Minibinder design against a WXG100 family type VII secretion target from Lachnospiraceae

Target sequence: MSRIDIDLQRALRQADQIDGLAGQLEKLAGNRLGTSLQNLSAGWKGESAGLYCEKGNRLAGNMAQTARNMKVTAENIRIAARRIYNAEKKAEELAKKRTYGGN

Starting binder sequence: VSEELDPENPEDFERAVREAIERARRHGDDEPVEELERLLERMRRGELNPYAAELLVGGLQIMREDDPDGLRKVTKIALDFMR

Predicted structure:
């Protein structure tokens, strides 16, 4: 496995790890926090429960936005890594064509 | 929205946890005390979760001081995010 191939695979693995964390954050925001807030509002009476749920929903929205930003970052990593890979492969092919030049 | 709480600020989080412990003791409720003391230990090891901190601090700022049911619920939500 060439250095070029190893570097690309490492970058794609890092992007996949970021996507995995983003997915975990989305589930935390939607499934876990959302469900907990619904259950809490059912059992906790009074004005304080409503205010807390409003704050919790704002937090869930912020978490979801962070997850979306993480997915964008992962895709940008993939784009950059593939561009570097393609440029290195093109340079390898050009070097092969210049073997007679010795320069 | 004004976010005065820094999720990585241990002073704000520790103060909130100590306030929650004091409330739980006034209520005679030992369960939140034990849970919150474990949370303090995790924070001191640098294992602070900003979402858990925001959920706890926000709950304490909103709820009445004589709301034992609210304290239990807010504590459990915050602990779930630390696990």
């Amino acid at each position: 496995m060439s250095r070029i191939d190893i570097d690309l695979q490492r970058a794609l693995r890092q992007a996949d790890q970021i996507d995995g964390l983003a997915g975990q954050l989305e589930k935390l925001a939607g499934n876990r926090l959302g469900t907990s807030l619904q259950n809490l509002s059912a059992g906790w009476k009074g004005e304080s429960a409503g205010l807390y749920c409003e704050k919790g929903n704002r937090l869930a929205g912020n978490m979801a936005q962070t997850a979306r930003n993480m997915k964008v970052t992962a895709e940008n990593i993939r784009i950059a890594a593939r561009r570097i890979y393609n440029a290195e492969k093109k340079a390898e092919e050009l070097a092969k064509k210049r073997t007679y030049g010795g320069n | 929205v004004s976010e005065e709480l820094d999720p990585e600020n241990p002073e704000d989080f520790e103060r909130a946890v100590r306030e929650a412990i004091e409330r739980a003791r006034r209520h005679g409720d030992d369960e939140p005390v034990e849970e919150l003391e474990r949370l303090l230990e995790r924070m001191r090891r640098g294992e602070l979760n900003p979402y858990a901190a925001e959920l706890l601090v926000g709950g304490l700022q909103i709820m009445r001081e004589d709301d034992p049911d609210g304290l239990r619920k807010v504590t459990k939500i915050a602990l779930d995010f630390m696990r």

The site on this WXG100 protein was largely helical. It ran from Leu25 through Leu40, around a loop bearing Trp44, and on from Ser48 to Met63, mixing leucines and aromatic rings with polar residues such as Arg32, Ser36 and Lys55. The 83-residue starting binder could not be placed on it with confidence. All structures and binding effects described here were predicted by computation, not measured in a laboratory.

The first mutant changed Leu55 to Met in the binder's third helix and ranked better than the start. A defined complex emerged, with the methionine against target Tyr52, Gly56 and Leu59 and a backbone hydrogen bond to Tyr52. A flexible, unbranched chain may have suited the shallow surface over the glycine. This mutant became the running best.

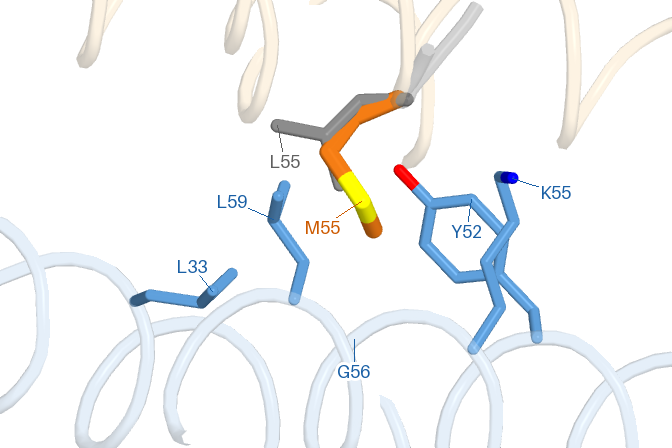
Leu55 to Met near target Tyr52, Gly56 and Leu59, with the old side chain gray, the new one orange and target residues blue. Only one of the repeated predictions is pictured each time, with dashes for its possible hydrogen bonds; the text counts only contacts that most of the models share.

With Ile77 to Leu, in the binder's fourth helix, computed binding went up. Isoleucine had touched target Ser36, Leu40 and Tyr52, whereas leucine lay against Leu33, Ser36, Leu37 and Leu40. Moving the branch farther from the backbone probably helped it reach the target's leucine cluster. The replacement was kept.

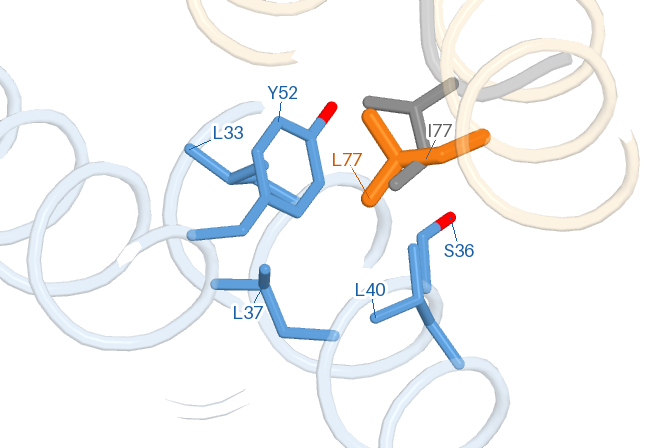
Ile77 to Leu beside target Leu33, Ser36, Leu37, Leu40 and Tyr52.

Ile62 to His, Met63 to Ser and Asp80 to Ala together ranked far worse than the running best. No reliable complex remained. Binder Ile62, in the third helix, had rested on target Ser48, Leu51, Tyr52 and Lys55, while Met63 in the following loop and Asp80 in the fourth helix had only grazed the target. Losing the isoleucine's nonpolar surface was a plausible cause, but the replacements were not tested separately.

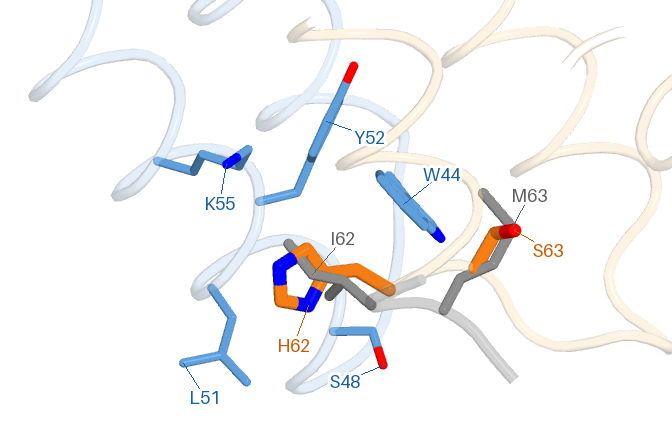
Ile62 to His and Met63 to Ser near target Trp44, Ser48, Leu51 and Tyr52.

A mutant combining Glu54 to His, Gly58 to Val and Met63 to Leu came out ahead in the prediction. In the binder's third helix, His54 stayed against target Leu59 but gave up the glutamate's salt bridge to Lys55. Val58 pressed on target Tyr52 and Lys55, which glycine had hardly reached, and Leu63 settled against Trp44. Binder Ile62 and Asp67 lost hydrogen bonds to target Ser48 and Trp44, respectively. Added nonpolar contact may have outweighed those losses, though no single replacement could be credited. All three were carried forward.

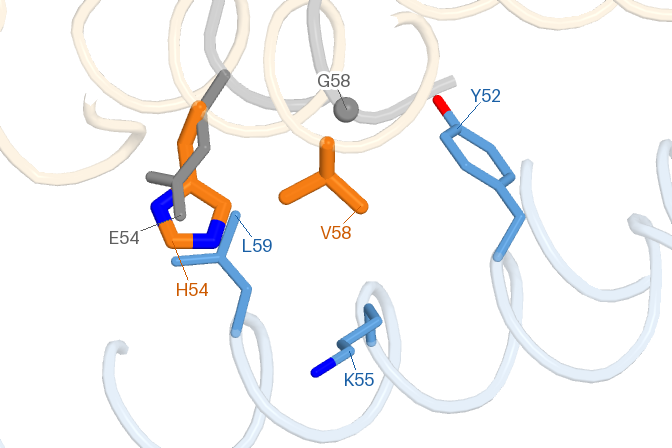
Gly58 to Val and Glu54 to His with target Tyr52, Lys55 and Leu59.

Gly59 to Tyr, also in the third helix, gave a far poorer predicted binder. The glycine had just brushed target Tyr52, and the mutant could not be docked convincingly. There was probably no room for a ring where the helices approached each other.

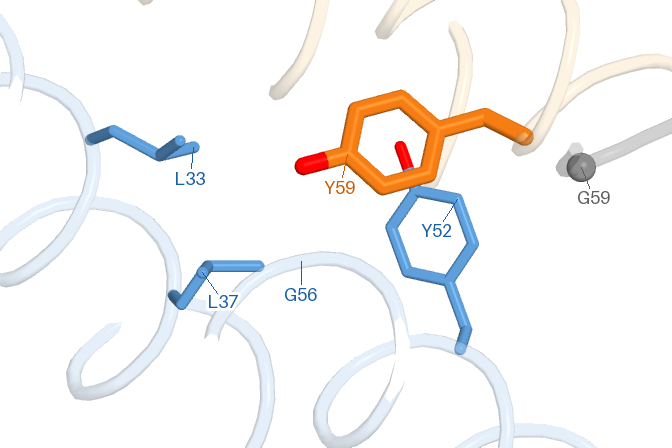
Gly59 to Tyr, laid onto the earlier pose, near target Leu33, Leu37, Tyr52 and Gly56.

Tyr51 to Phe left the ranking about the same. Either ring, projecting from the binder's third helix, covered target Leu25, Leu28, Leu59 and Met63, suggesting that the hydroxyl mattered little. A new salt bridge from binder Arg64 to target Glu47 brought no evident benefit, and tyrosine stayed.

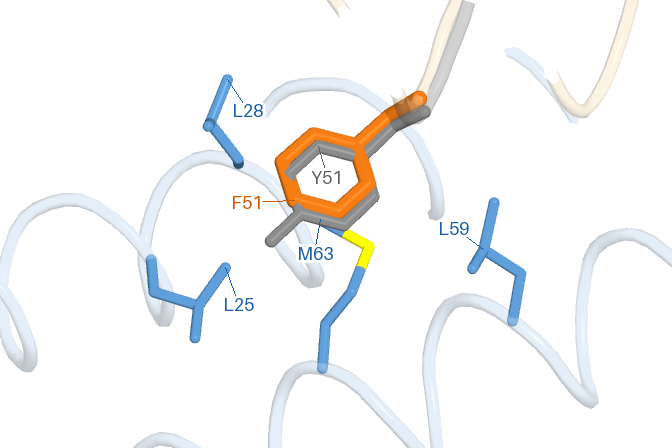
Tyr51 to Phe among target Leu25, Leu28, Leu59 and Met63.

The modelled interaction got weaker with Met55 to Phe. The ring kept the methionine's contacts and added target Leu33, Leu37 and Lys55. However, its neighbours in the binder's third helix suffered: Tyr51 and His54 left target Leu59, and Val58 left Lys55. The rigid ring may have disturbed the seating of the helix despite touching more of the target.

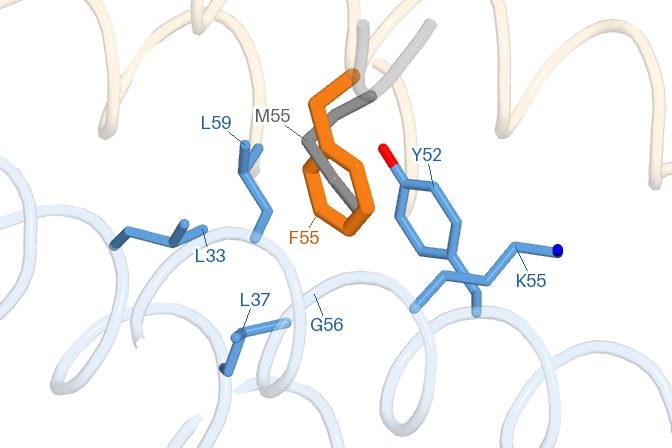
Met55 to Phe with target Leu33, Leu37, Tyr52, Lys55, Gly56 and Leu59.

Phe81 to Leu, near the end of the binder's fourth helix, ranked better. Phenylalanine had contacted target Leu28 and Leu33, while leucine lay on Arg32 and Leu33. Binder Asp80 exchanged a backbone hydrogen bond to target Arg32 for a hydrogen bond to Ser36. The smaller hydrophobic group may have let the helix end sit more comfortably, and it joined the running best.

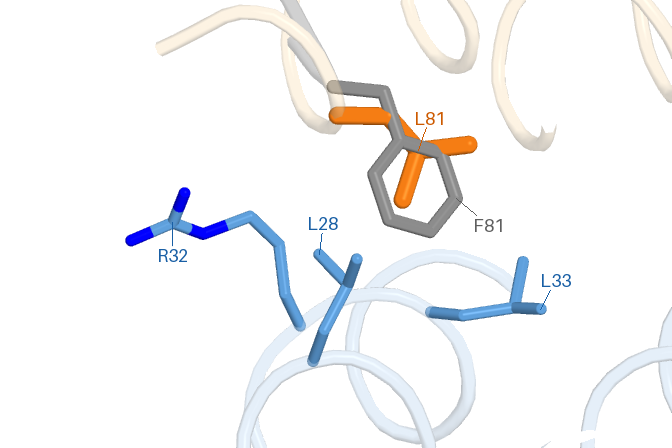
Phe81 to Leu near target Leu28, Arg32 and Leu33.

Computed binding went down sharply for Asn49 to Phe, Lys73 to Thr and Leu81 to Gln together. Binder Phe49, in a loop, found no lasting partner where asparagine had grazed target Leu28. In the fourth helix, Thr73 still touched target Leu40 and Trp44, and Gln81 added hydrogen bonds to Ser36 and the Leu33 backbone. Yet the binder shifted, its Leu77 leaving target Leu33 and its Asp80 losing the bond to Ser36. New hydrogen bonds did not rescue the mutant, and the responsible replacement remained uncertain.

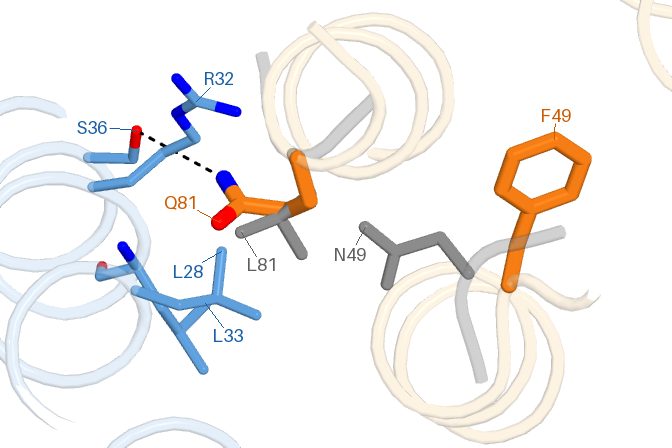
Leu81 to Gln and Asn49 to Phe near target Leu28, Arg32, Leu33 and Ser36.

Leu63 to Val made little difference to the ranking. The shorter loop residue still met target Trp44, although binder Val58 slipped off target Tyr52. Either aliphatic side chain seemed adequate against the indole, and leucine was retained.

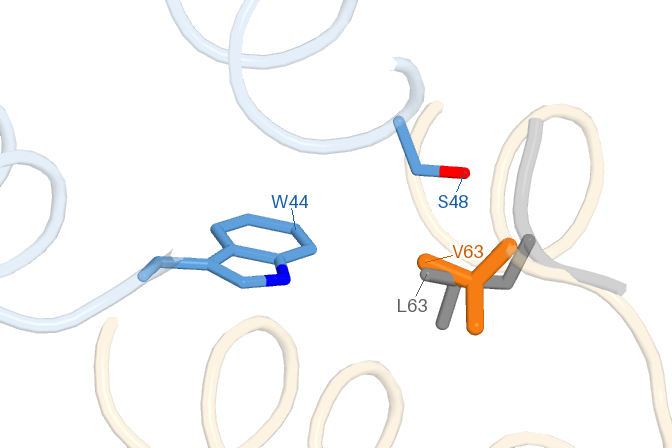
Leu63 to Val beside target Trp44 and Ser48.

The Leu81 to Ala mutant came out far behind in the prediction. Alanine lost the leucine's hold on target Arg32 and Leu33 and only skimmed Ser36. The binder moved, again breaking the contacts of its Leu77 with target Leu33 and its Asp80 with Ser36. A methyl group was apparently too small to anchor this end of the helix.

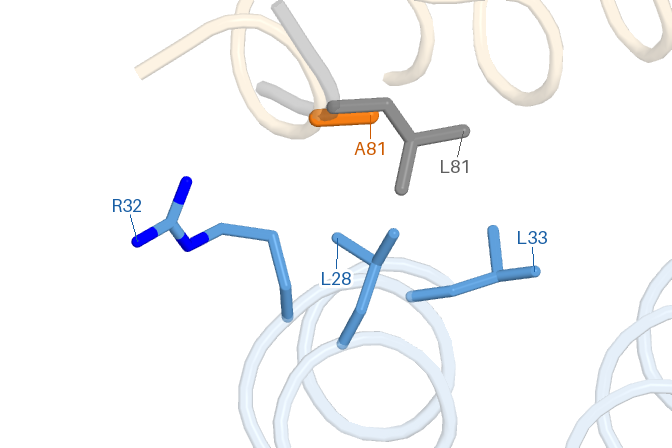
Leu81 to Ala near target Leu28, Arg32 and Leu33.

Gly70 to Trp, in the binder's fourth helix, ranked much worse. The glycine had sat in faint contact with target Trp44, and the mutant had no dependable binding position. The large indole probably crowded the target's loop.

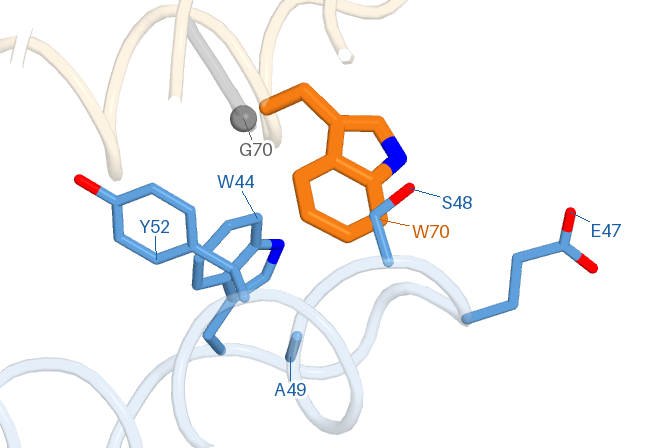
Gly70 to Trp, laid onto the earlier pose, near target Trp44, Glu47, Ser48 and Tyr52.

Lys73 to Leu, a turn farther along, made a much poorer predicted binder. Lysine had lain across target Leu40 and Trp44, presumably using its hydrocarbon stem, but with leucine the complex was no longer well defined. The contacts did not explain why a hydrophobic residue fared so badly beside these nonpolar partners.

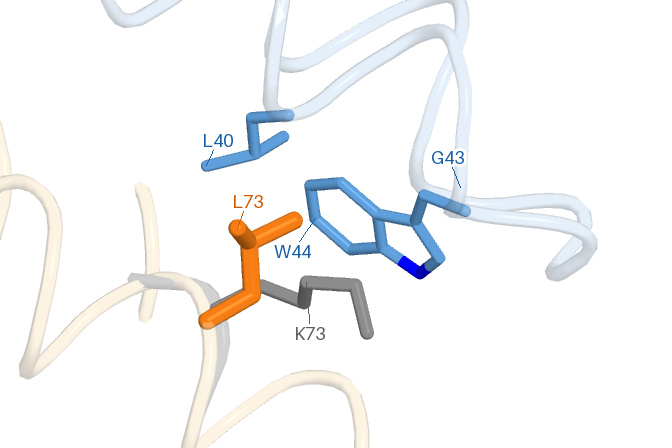
Lys73 to Leu, laid onto the earlier pose, near target Leu40, Gly43 and Trp44.

Computed binding held roughly steady with Arg64 to Ser. Neither side chain in this binder loop engaged the target consistently, which fitted the lack of effect. Arginine remained.

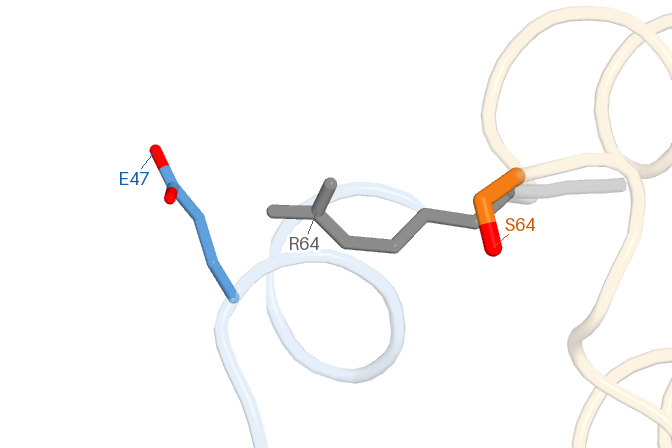
Arg64 to Ser near target Glu47.

Combining His54 to Ala, Leu63 to Val and Val74 to Ala weakened the modelled interaction. Binder Ala54 scarcely reached target Leu59, Val63 stayed on Trp44, and Ala74 in the fourth helix still touched Tyr52. Binder Ile62 left target Tyr52 while regaining its backbone hydrogen bond to Ser48. Since Val63 alone had been neutral, thinner packing from the alanines was a likely cause, though neither was isolated.

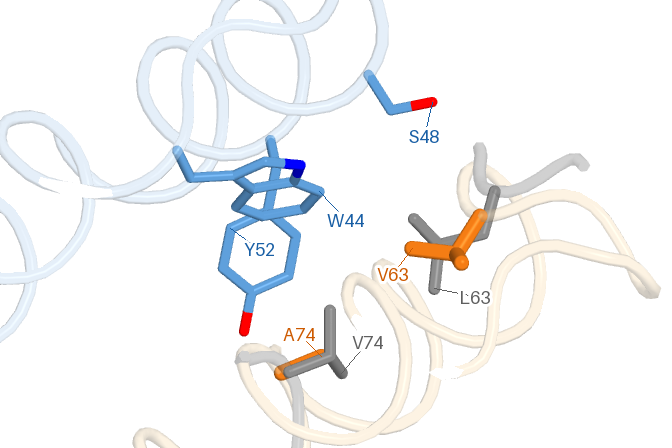
Leu63 to Val and Val74 to Ala near target Trp44, Ser48 and Tyr52.

His54 to Tyr ranked about level with the running best. Both rings leaned from the binder's third helix onto target Leu59, and binder Val58 lost contact with target Tyr52. The larger ring appeared to add nothing useful, so histidine stayed.

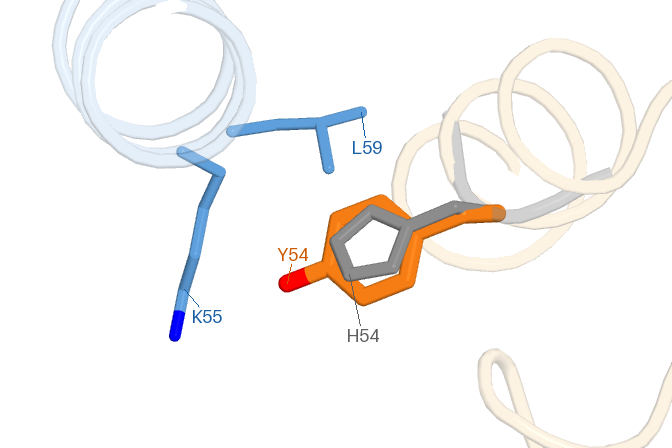
His54 to Tyr beside target Lys55 and Leu59.

Met55 to Phe, now in a binder carrying Leu81, ranked far worse. The ring added target Leu33 to the methionine's contacts, but binder Val58, Leu77 and Leu81 came away from target Lys55, Leu37 and Arg32, respectively. As before, extra bulk at this position seemed to cost the surrounding residues their fit.

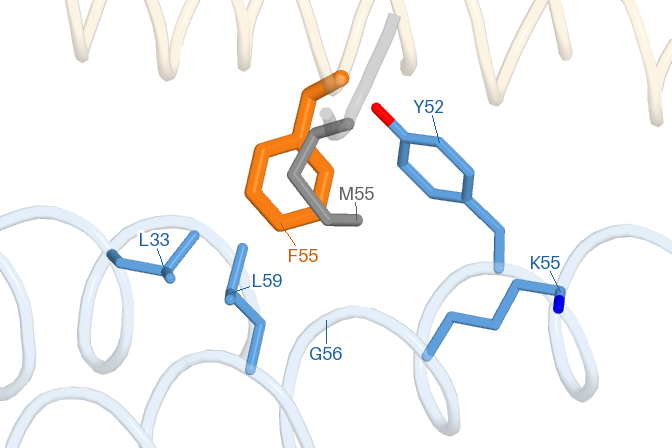
Met55 to Phe with target Leu33, Tyr52, Lys55, Gly56 and Leu59.

The overall best design carried His54, Met55, Val58, Leu63, Leu77 and Leu81. It ranked far better than the start and had a confidently predicted interface.

Final binder sequence: VSEELDPENPEDFERAVREAIERARRHGDDEPVEELERLLERMRRGELNPYAAHMLVVGLQILREDDPDGLRKVTKLALDLMR

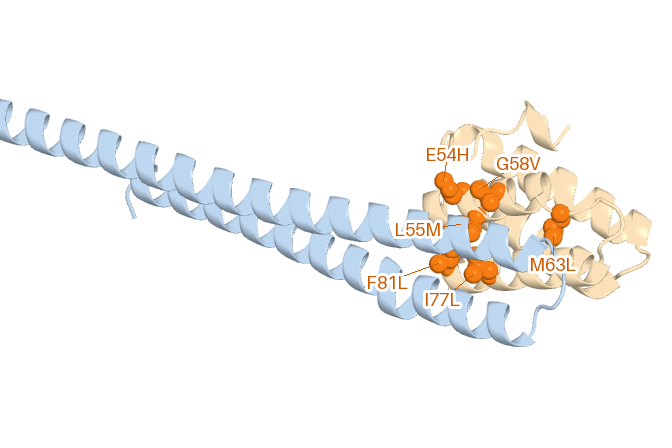
The final complex, with the target pale blue, the binder pale orange and side chains that differ from the start as orange spheres.

Overall, the predictions favored closely fitted, mostly nonpolar packing from the binder's third and fourth helices. The third helix did best with flexible Met55 over target Tyr52, Gly56 and Leu59, accompanied by Val58 and Ile62 around Tyr52. Tyrosine or phenylalanine served at binder position 51, histidine or tyrosine at 54, and leucine or valine at 63. In the fourth helix, the predictions favored Leu77 in the target's leucine cluster, Leu81 against target Arg32 and Leu33, and Lys73 beside target Leu40 and Trp44, with Asp80 bonded to target Ser36. They disfavored large rings at binder Gly59 and Gly70, phenylalanine at 55, leucine at 73 and alanine at 81, and they did not reward extra contacts that came with the displacement of neighbouring residues.